# Designing a nanobody against a Brevundimonas HPt domain-containing protein

The site on this Brevundimonas HPt domain-containing protein poses a mixed chemical problem. Its helices place greasy side chains and exposed glycines near charged groups, so a binder must cover nonpolar surface while accommodating the charges. Every structure and every verdict on binding here is a computed prediction, not a measurement.

Target: MKPDPLAPLRTKFRERTIDDAQRLRDAAAAGDRGRPDAERIVHGLAGSAGMFGFEDLGDAAGALDRRFAERNPPSREEILALAARIERALGRHS

Starting nanobody: QVQLVESGGGLVQAGGSLRLSCGASGTISDIIIEGWYRQASGKQRELVASIASTGSTAYADSVKGRFTISRDNAKNTVYLQMNSLKPEDTAVYYCKALRLRDDYWDGYWGQGTQVTVSS

Folding the sequences together gives this model.
């Protein structure tokens, strides 16, 4: 395994993004009141994950981010699926 | 609203060098990481170099040893020094900055600058 000079920053990204998974679950549970929070979290993940080496996660978030931009917001189930994806990708290594 | 602006792109022969600059129209507080992406025609955008606010850097394997990212804090400018350029480095190069604001990731992109490396 080669050294990763950004390892501390990737660790902080992982910890914060695991928190985002819970925030997405809370937003989904809140219905319309949670939608703005879900949108901002999705948008932030779409823009950030690739810079920290999580391109697959960034792509998944990006697909949902485009749905918000197209006025075709993701369903509650799609938001929960992103939360689960985060938990699977990051929870094992935090 | 702060915008990022790239400069320094152009046409260069293989083996040559270019230095890209990325400035901001204002101040972005709490920057966590900045970087350069590139997108060749018909390909996905790829991260080629990044620099954390701590000064730590990382590079894509395809550019290691040839590209150097740096930051001049007094000028609030990020640079990408590109040496030993190859035709496969031809792409639009974008700078990007990320910060955390109010517990959300907040990203800023430039509009891009074309780099063309002729054989």
């Amino acid at each position: 395994m080669k050294p990763d000079p950004l390892a501390p920053l990737r660790t902080k990204f992982r910890e914060r993004t695991i928190d985002d998974a819970q925030r997405l679950r809370d937003a989904a549970a809140a219905g319309d009141r949670g939608r703005p929070d879900a949108e901002r979290i999705v948008h932030g993940l779409a823009g950030s994950a690739g810079m920290f080496g999580f391109e697959d996660l960034g792509d998944a978030a990006g697909a949902l981010d485009r749905r918000f931009a197209e006025r075709n917001p993701p369903s509650r189930e799609e938001i929960l699926a992103l939360a689960a994806r985060i938990e699977r990708a990051l929870g094992r290594h935090s | 609203q702060v915008q990022l602006v790239e400069s320094g792109g152009g046409l260069v022969q293989a083996g040559g060098s270019l230095r890209l600059s990325c400035g901001a129209s204002g101040t972005i507080s709490d920057i966590i990481i900045e970087g350069w992406y590139r997108q060749a025609s018909g390909k996905q955008r790829e991260l080629v170099a990044s620099i954390a606010s701590t000064g730590s850097t990382a590079y894509a394997d395809s550019v290691k040893g040839r590209f150097t990212i740096s930051r001049d804090n007094a000028k609030n400018t990020v640079y990408l020094q590109m040496n030993s350029l190859k035709p496969e480095d031809t792409a639009v190069y974008y700078c990007k900055a990320l910060r955390l604001r109010d517990d959300y990731w907040d990203g800023y992109w430039g509009q891009g600058t074309q780099v063309t490396v002729s054989s």

Numbering is sequential along each chain and follows no antibody scheme. Each step mutates the binder and is compared with the reference, the best design so far.

## Step 1: S56M and L100R

Binder S56 in CDR2 rests on target P5, and L100 in CDR3 on target R16. Can longer side chains serve?

Result: The design ranks far worse, with no reliable pose. Methionine may crowd P5, and arginine may repel R16.

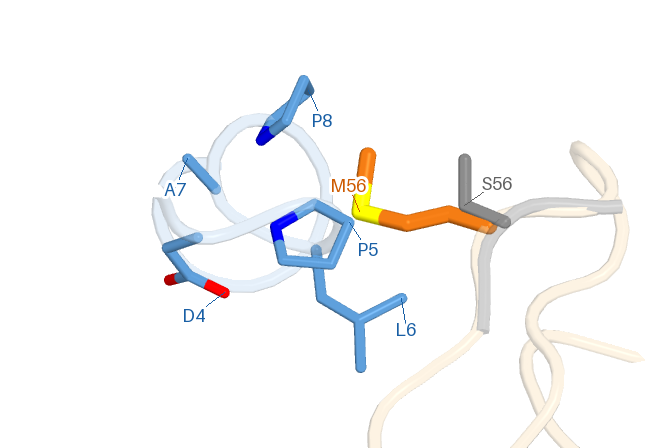
S56M laid onto the earlier pose near target P5 and L6, with the old side chain gray, the new orange and target residues blue. Here and below, any dashes link polar atoms that lie close in one sampled model; the text follows the consensus of the predictions, so the two can differ.

## Step 2: L100Y and Y104D

Binder L100 touches target R16, while Y104 hydrogen-bonds to target D37 and lies against R40 and I41. What follows from moving the aromatic ring?

Result: The variant ranks far worse and cannot be placed confidently. Aspartate at 104 plausibly sacrifices packing and repels D37.

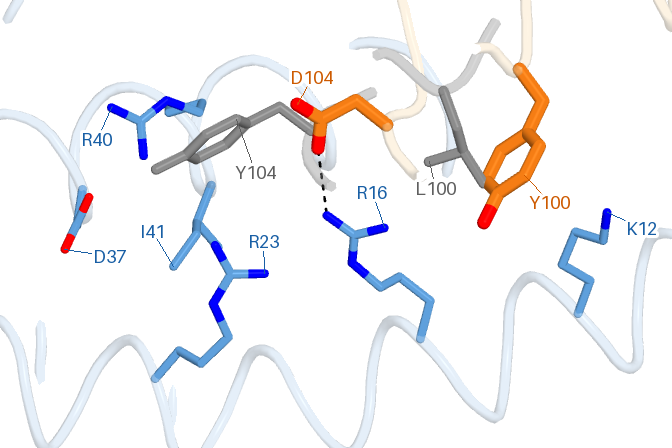
Y104D and L100Y near target R16, D37, R40 and I41.

## Step 3: I33L and S56A

Binder I33 in CDR1 contacts target L9, M51 and F52, and S56 meets target P5. Do conservative changes register?

Result: The ranking stays about level, so the reference remains. L33 exchanges L9 for target L6, and A56 keeps P5.

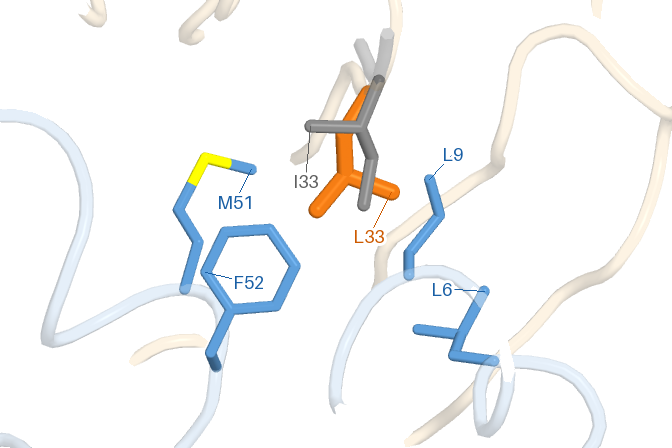
I33L among target L6, L9, M51 and F52.

## Step 4: I32F and D103W

Binder I32 touches target L9. D103 forms a salt bridge with target R16 and backbone hydrogen bonds to R16 and R23. How do aromatics fare here?

Result: They rank worse. The pose shifts as F32 takes over the patch held by binder I33. W103 lies against target R23, D37, R40 and I41, which may not repay the lost polar bonds.

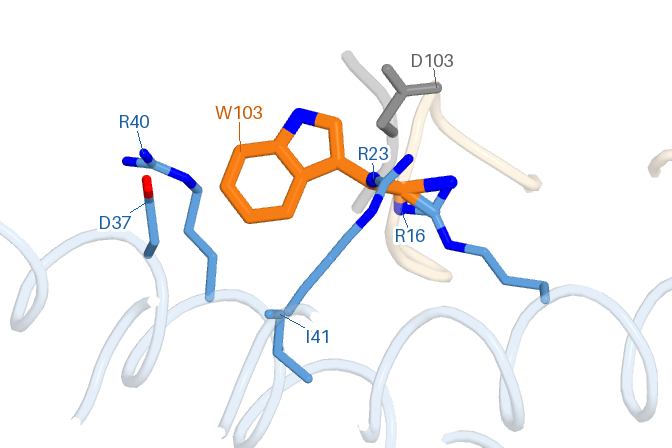
D103W beside target R16, R23, D37, R40 and I41.

## Step 5: G35A and S50D

Binder G35 and S50 both graze target M51, and S50 also brushes L6. Is there room for a methyl group and a charge?

Result: This pair ranks far worse, without a dependable pose. A carboxylate may be costly beside these greasy residues.

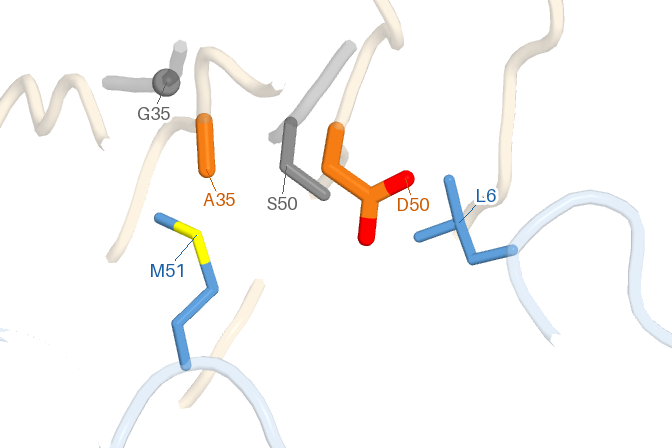
S50D and G35A near target L6 and M51.

## Step 6: T57F and K96N

Binder T57 skims target P5 and L6. K96 hydrogen-bonds to the backbone of target G47 and lies against M51. What do a ring and a shorter polar group offer?

Result: The design ranks worse. F57 hardly engages. N96 keeps M51 but loses the G47 bond, probably for lack of reach.

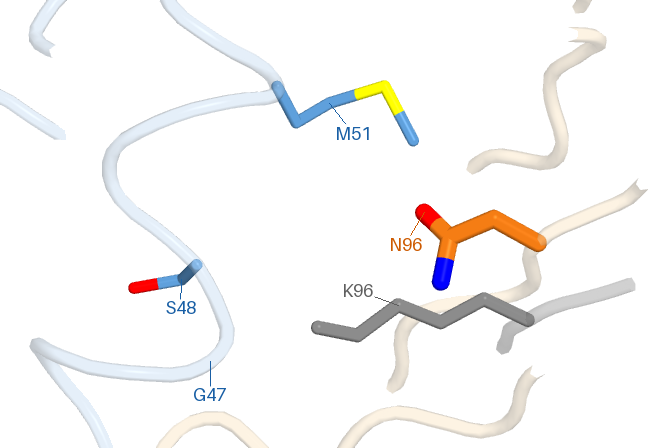
K96N near target G47, S48 and M51.

## Step 7: D103T and Y104F

Binder D103 pairs with target R16, and Y104 bonds to target D37. How much do the charge and hydroxyl matter?

Result: Without them, the variant ranks worse. T103 bonds to target R23 and F104 still packs, but the salt bridge and D37 bond vanish. Either loss could be responsible.

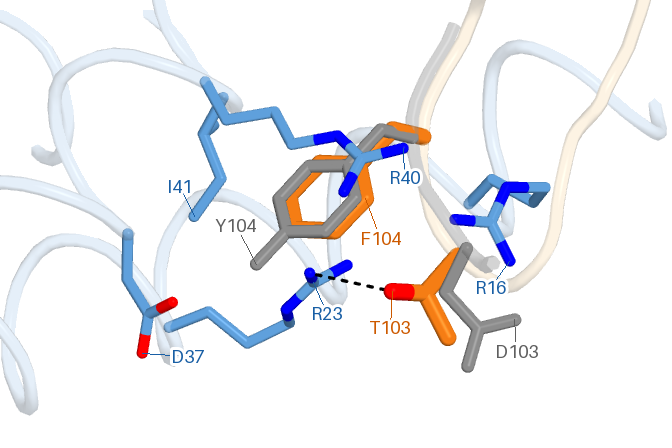
Y104F and D103T near target R16, R23, D37 and R40.

## Step 8: I33Y and S56M

Binder I33 sits against target L9, M51 and F52, and S56 against P5. Will these spots take more bulk?

Result: The outcome is a far worse rank and no credible pose. Crowding is plausible at either position, and S56M also featured in step 1.

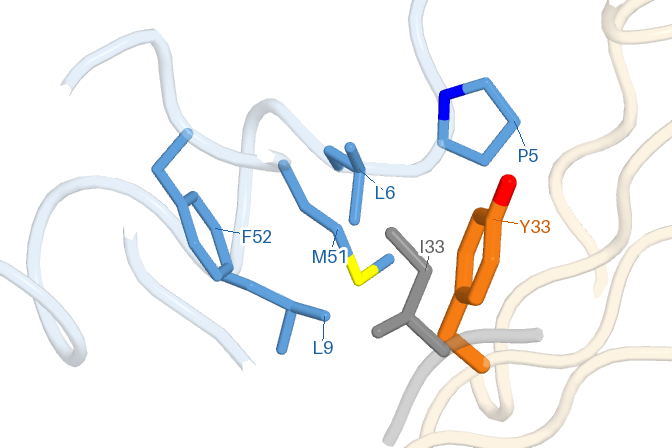
I33Y among target L6, L9, M51 and F52.

## Step 9: G35S and L100F

Binder G35 lightly touches target M51, and L100 leans on R16. What happens when both grow?

Result: The design ranks worse. F100 adds target K12 and S35 remains marginal, while binder I33 loses target F52 and binder D61 loses its salt bridge to target K2. The cause is unresolved.

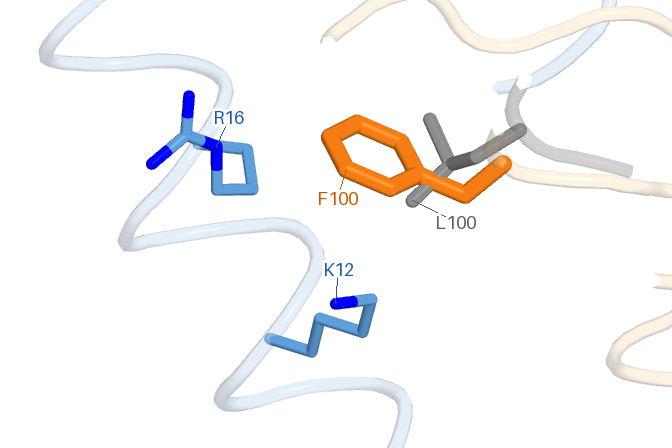
L100F beside target K12 and R16.

## Step 10: A52P and T57I

Binder A52 brushes target L6 and L9, and T57 brushes P5 and L6. How does a more nonpolar CDR2 behave?

Result: It ranks far worse. In a shifted pose, P52 meets target M51, I57 has no lasting contact, and binder I33 and L47 lose M51. Proline may distort the loop.

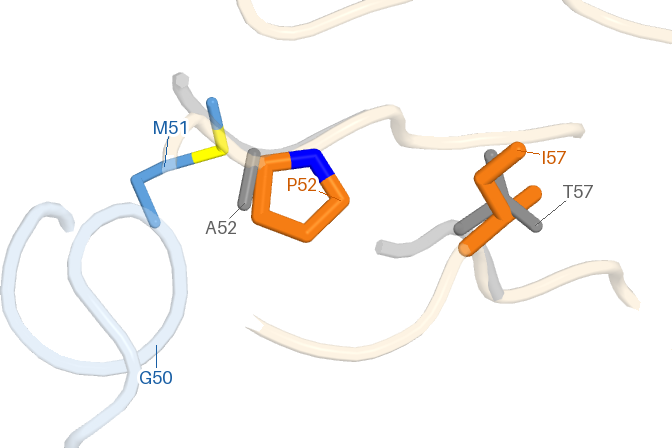
A52P and T57I near target G50 and M51, with the old binder laid onto the new pose.

## Step 11: I33L and L100F

Binder I33 contacts target L9, M51 and F52, and L100 contacts R16. How do these familiar mutations combine?

Result: Together they rank better and form the new reference. L33 adds target L6, and F100 spans K12 and R16, probably using their nonpolar stems. Binder Y37 bonds to the target M51 backbone, and binder D106 pairs with target R40. Neither mutation earns sole credit.

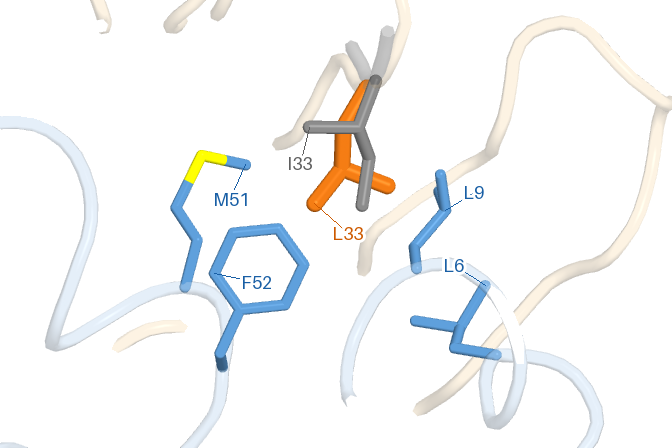
I33L against target L6, L9, M51 and F52.

## Step 12: A52L and Y104G

Binder A52 grazes target L6 and L9. Y104 now bonds to target R23 and D37 while covering R40 and I41. Can bulk move from CDR3 to CDR2?

Result: The variant ranks far worse, and its pose is uncertain. Glycine removes the whole tyrosine side chain, a likely cost, though L52 may also crowd.

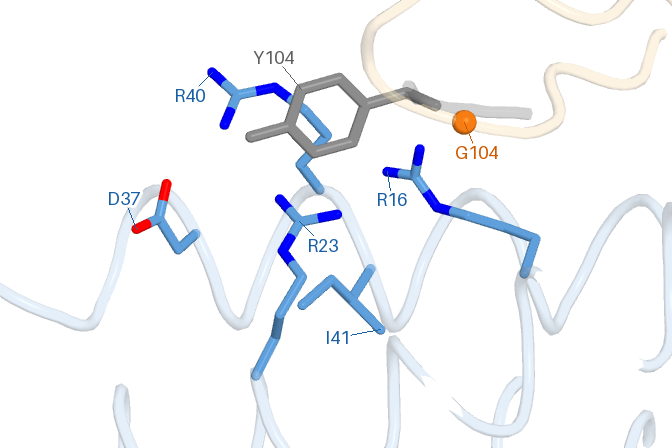
Y104G near target R23, D37, R40 and I41.

## Step 13: S56Y and R101E

Binder S56 rests on target P5, and R101 only skirts target R40. What do a ring and a charge reversal bring?

Result: They rank far worse. Y56 and E101 keep much the same contacts, while binder D106 loses its R40 salt bridge. The contacts do not explain so large a drop.

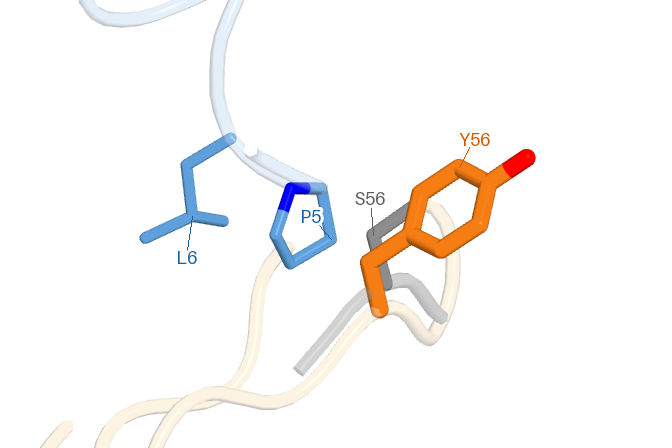
S56Y beside target P5 and L6.

## Step 14: S56A and W105Y

Binder S56 touches target P5, and W105 lies against target F13, R16, G44, S48 and F52. How do smaller side chains compare?

Result: This design ranks better and becomes the reference, despite also losing the D106 salt bridge. A56 keeps P5. Y105 gives up F52 but hydrogen-bonds to the F13 backbone, which may suit this partly polar pocket.

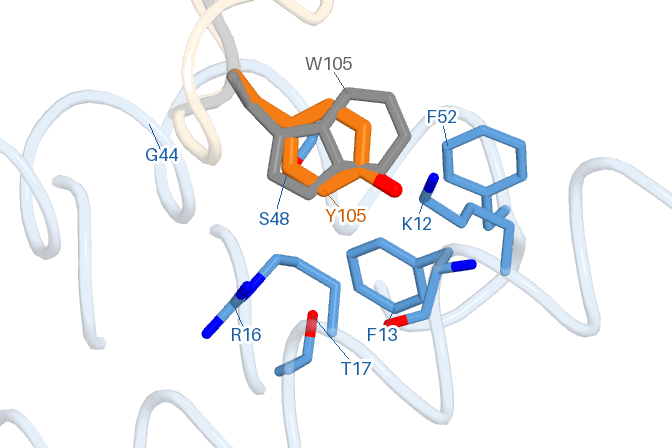
W105Y among target F13, R16, G44, S48 and F52.

## Step 15: S50G and Y104L

Binder S50 brushes target L6, and Y104 engages target R23, D37, R40 and I41. Can glycine and leucine stand in?

Result: The pair ranks far worse. Position 50 loses steady contact, L104 merely grazes target R16, and binder K96 loses target G47. Leucine probably cannot replace tyrosine's ring and hydroxyl.

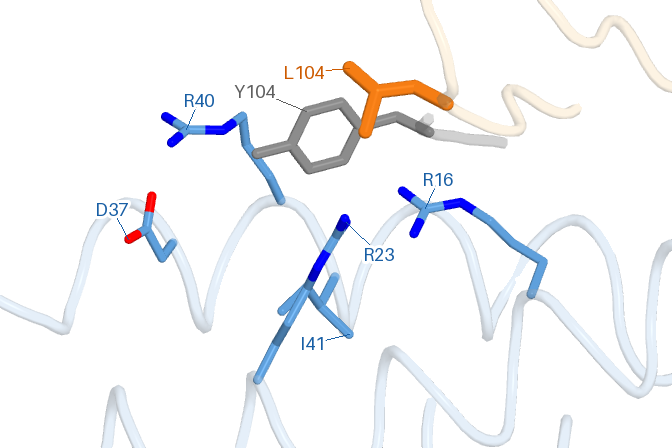
Y104L near target R16, R23, D37, R40 and I41.

## Step 16: D103G and Y105W

Binder D103 pairs with target R16, and Y105 bonds to the target F13 backbone. What if glycine accompanies tryptophan's return?

Result: A far worse rank follows. W105 regains target F52 and G103 keeps a backbone bond to target R23, but the R16 salt bridge and F13 bond disappear. Glycine may also loosen CDR3.

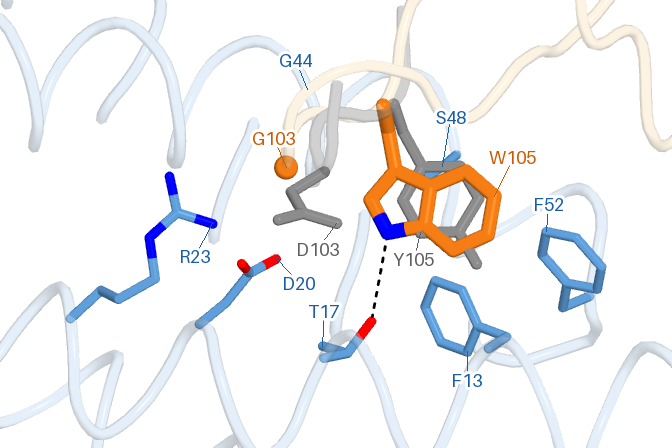
Y105W and D103G near target F13, R23, S48 and F52.

## Step 17: I28T and Y105W

Binder I28 has no persistent target contact, while Y105 bonds to target F13. How does tryptophan fare with this partner?

Result: The variant ranks worse. T28 stays off the target, and W105 gains target K12 and F52 but loses R16 and the F13 bond. This points to tyrosine at 105, though T28 could act indirectly.

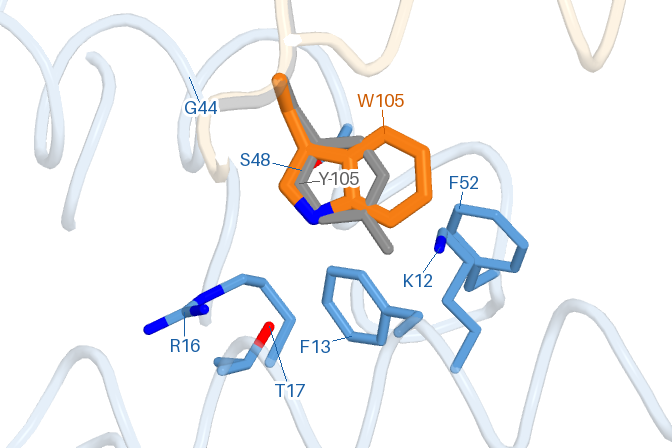
Y105W among target K12, F13, R16 and F52.

## Step 18: I32F and D103I

Binder I32 touches target L9, and D103 binds target R16 and R23 in the model. Can nonpolar replacements work?

Result: They rank far worse, yielding no trustworthy pose. Isoleucine cannot pair with R16, and F32 may disturb the fit, as suggested by step 4.

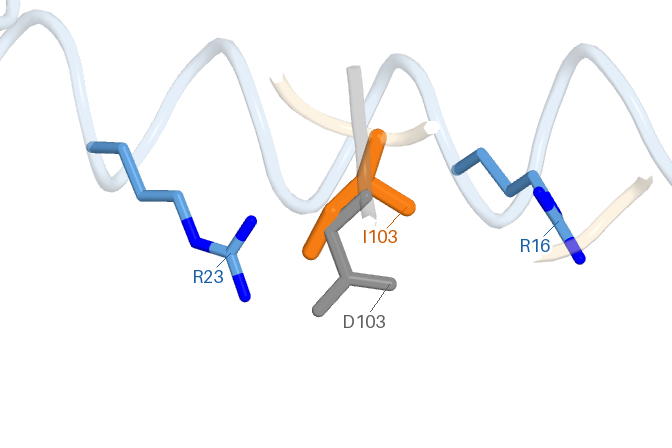
D103I beside target R16 and R23.

## Step 19: E34V and G107S

Binder E34 grazes target M51, and G107 makes no steady contact. Do these fringe positions matter?

Result: The design ranks better and is the new reference. S107 settles against target G47, while V34 still only skims M51. Either the added packing or the removal of charge near methionine could help.

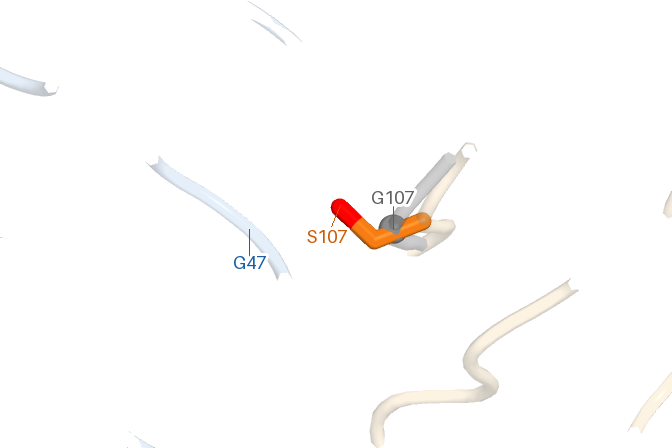
G107S beside target G47.

## The resulting design

The step 19 design is the overall best, carrying I33L, E34V, S56A, L100F, W105Y and G107S. It ranks far better than the start, with a confidently predicted interface.

Final nanobody: QVQLVESGGGLVQAGGSLRLSCGASGTISDIILVGWYRQASGKQRELVASIASTGATAYADSVKGRFTISRDNAKNTVYLQMNSLKPEDTAVYYCKALRFRDDYYDSYWGQGTQVTVSS

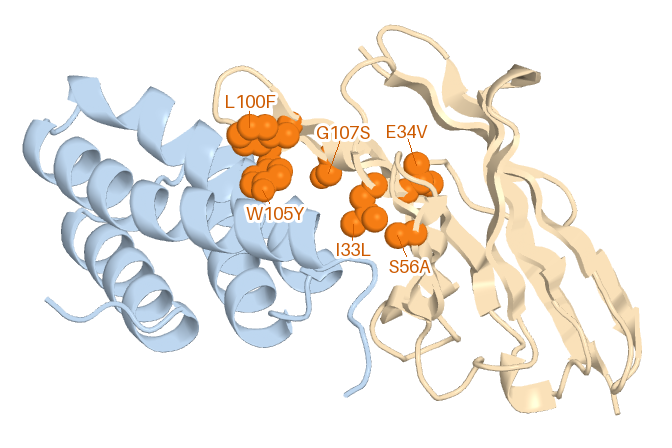
The final complex, with the target pale blue, the binder pale orange and side chains that differ from the start as orange spheres.

## What this target wants

The predictions favor aliphatic cover around target M51, supplied by binder L33, L47 and L98, with L33 also reaching target L6, L9 and F52. A small residue at binder 56 suits target P5. Binder K96 offers the length to bond to the target G47 backbone, and S107 packs alongside.

At the charged region, they favor binder F100 across target K12 and R16, D103 paired with R16, and Y104 bonding to target R23 and D37 while covering R40 and I41. Tyrosine at binder 105 is preferred to tryptophan against target F13, G44 and S48, although its F13 hydrogen bond is not evident in the final model.

They disfavor replacing binder D103 or Y104, shortening K96, adding bulk at 32, 35, 52 or 56, and placing an acid at 50. Because mutations came in pairs, these preferences for individual positions remain inferences.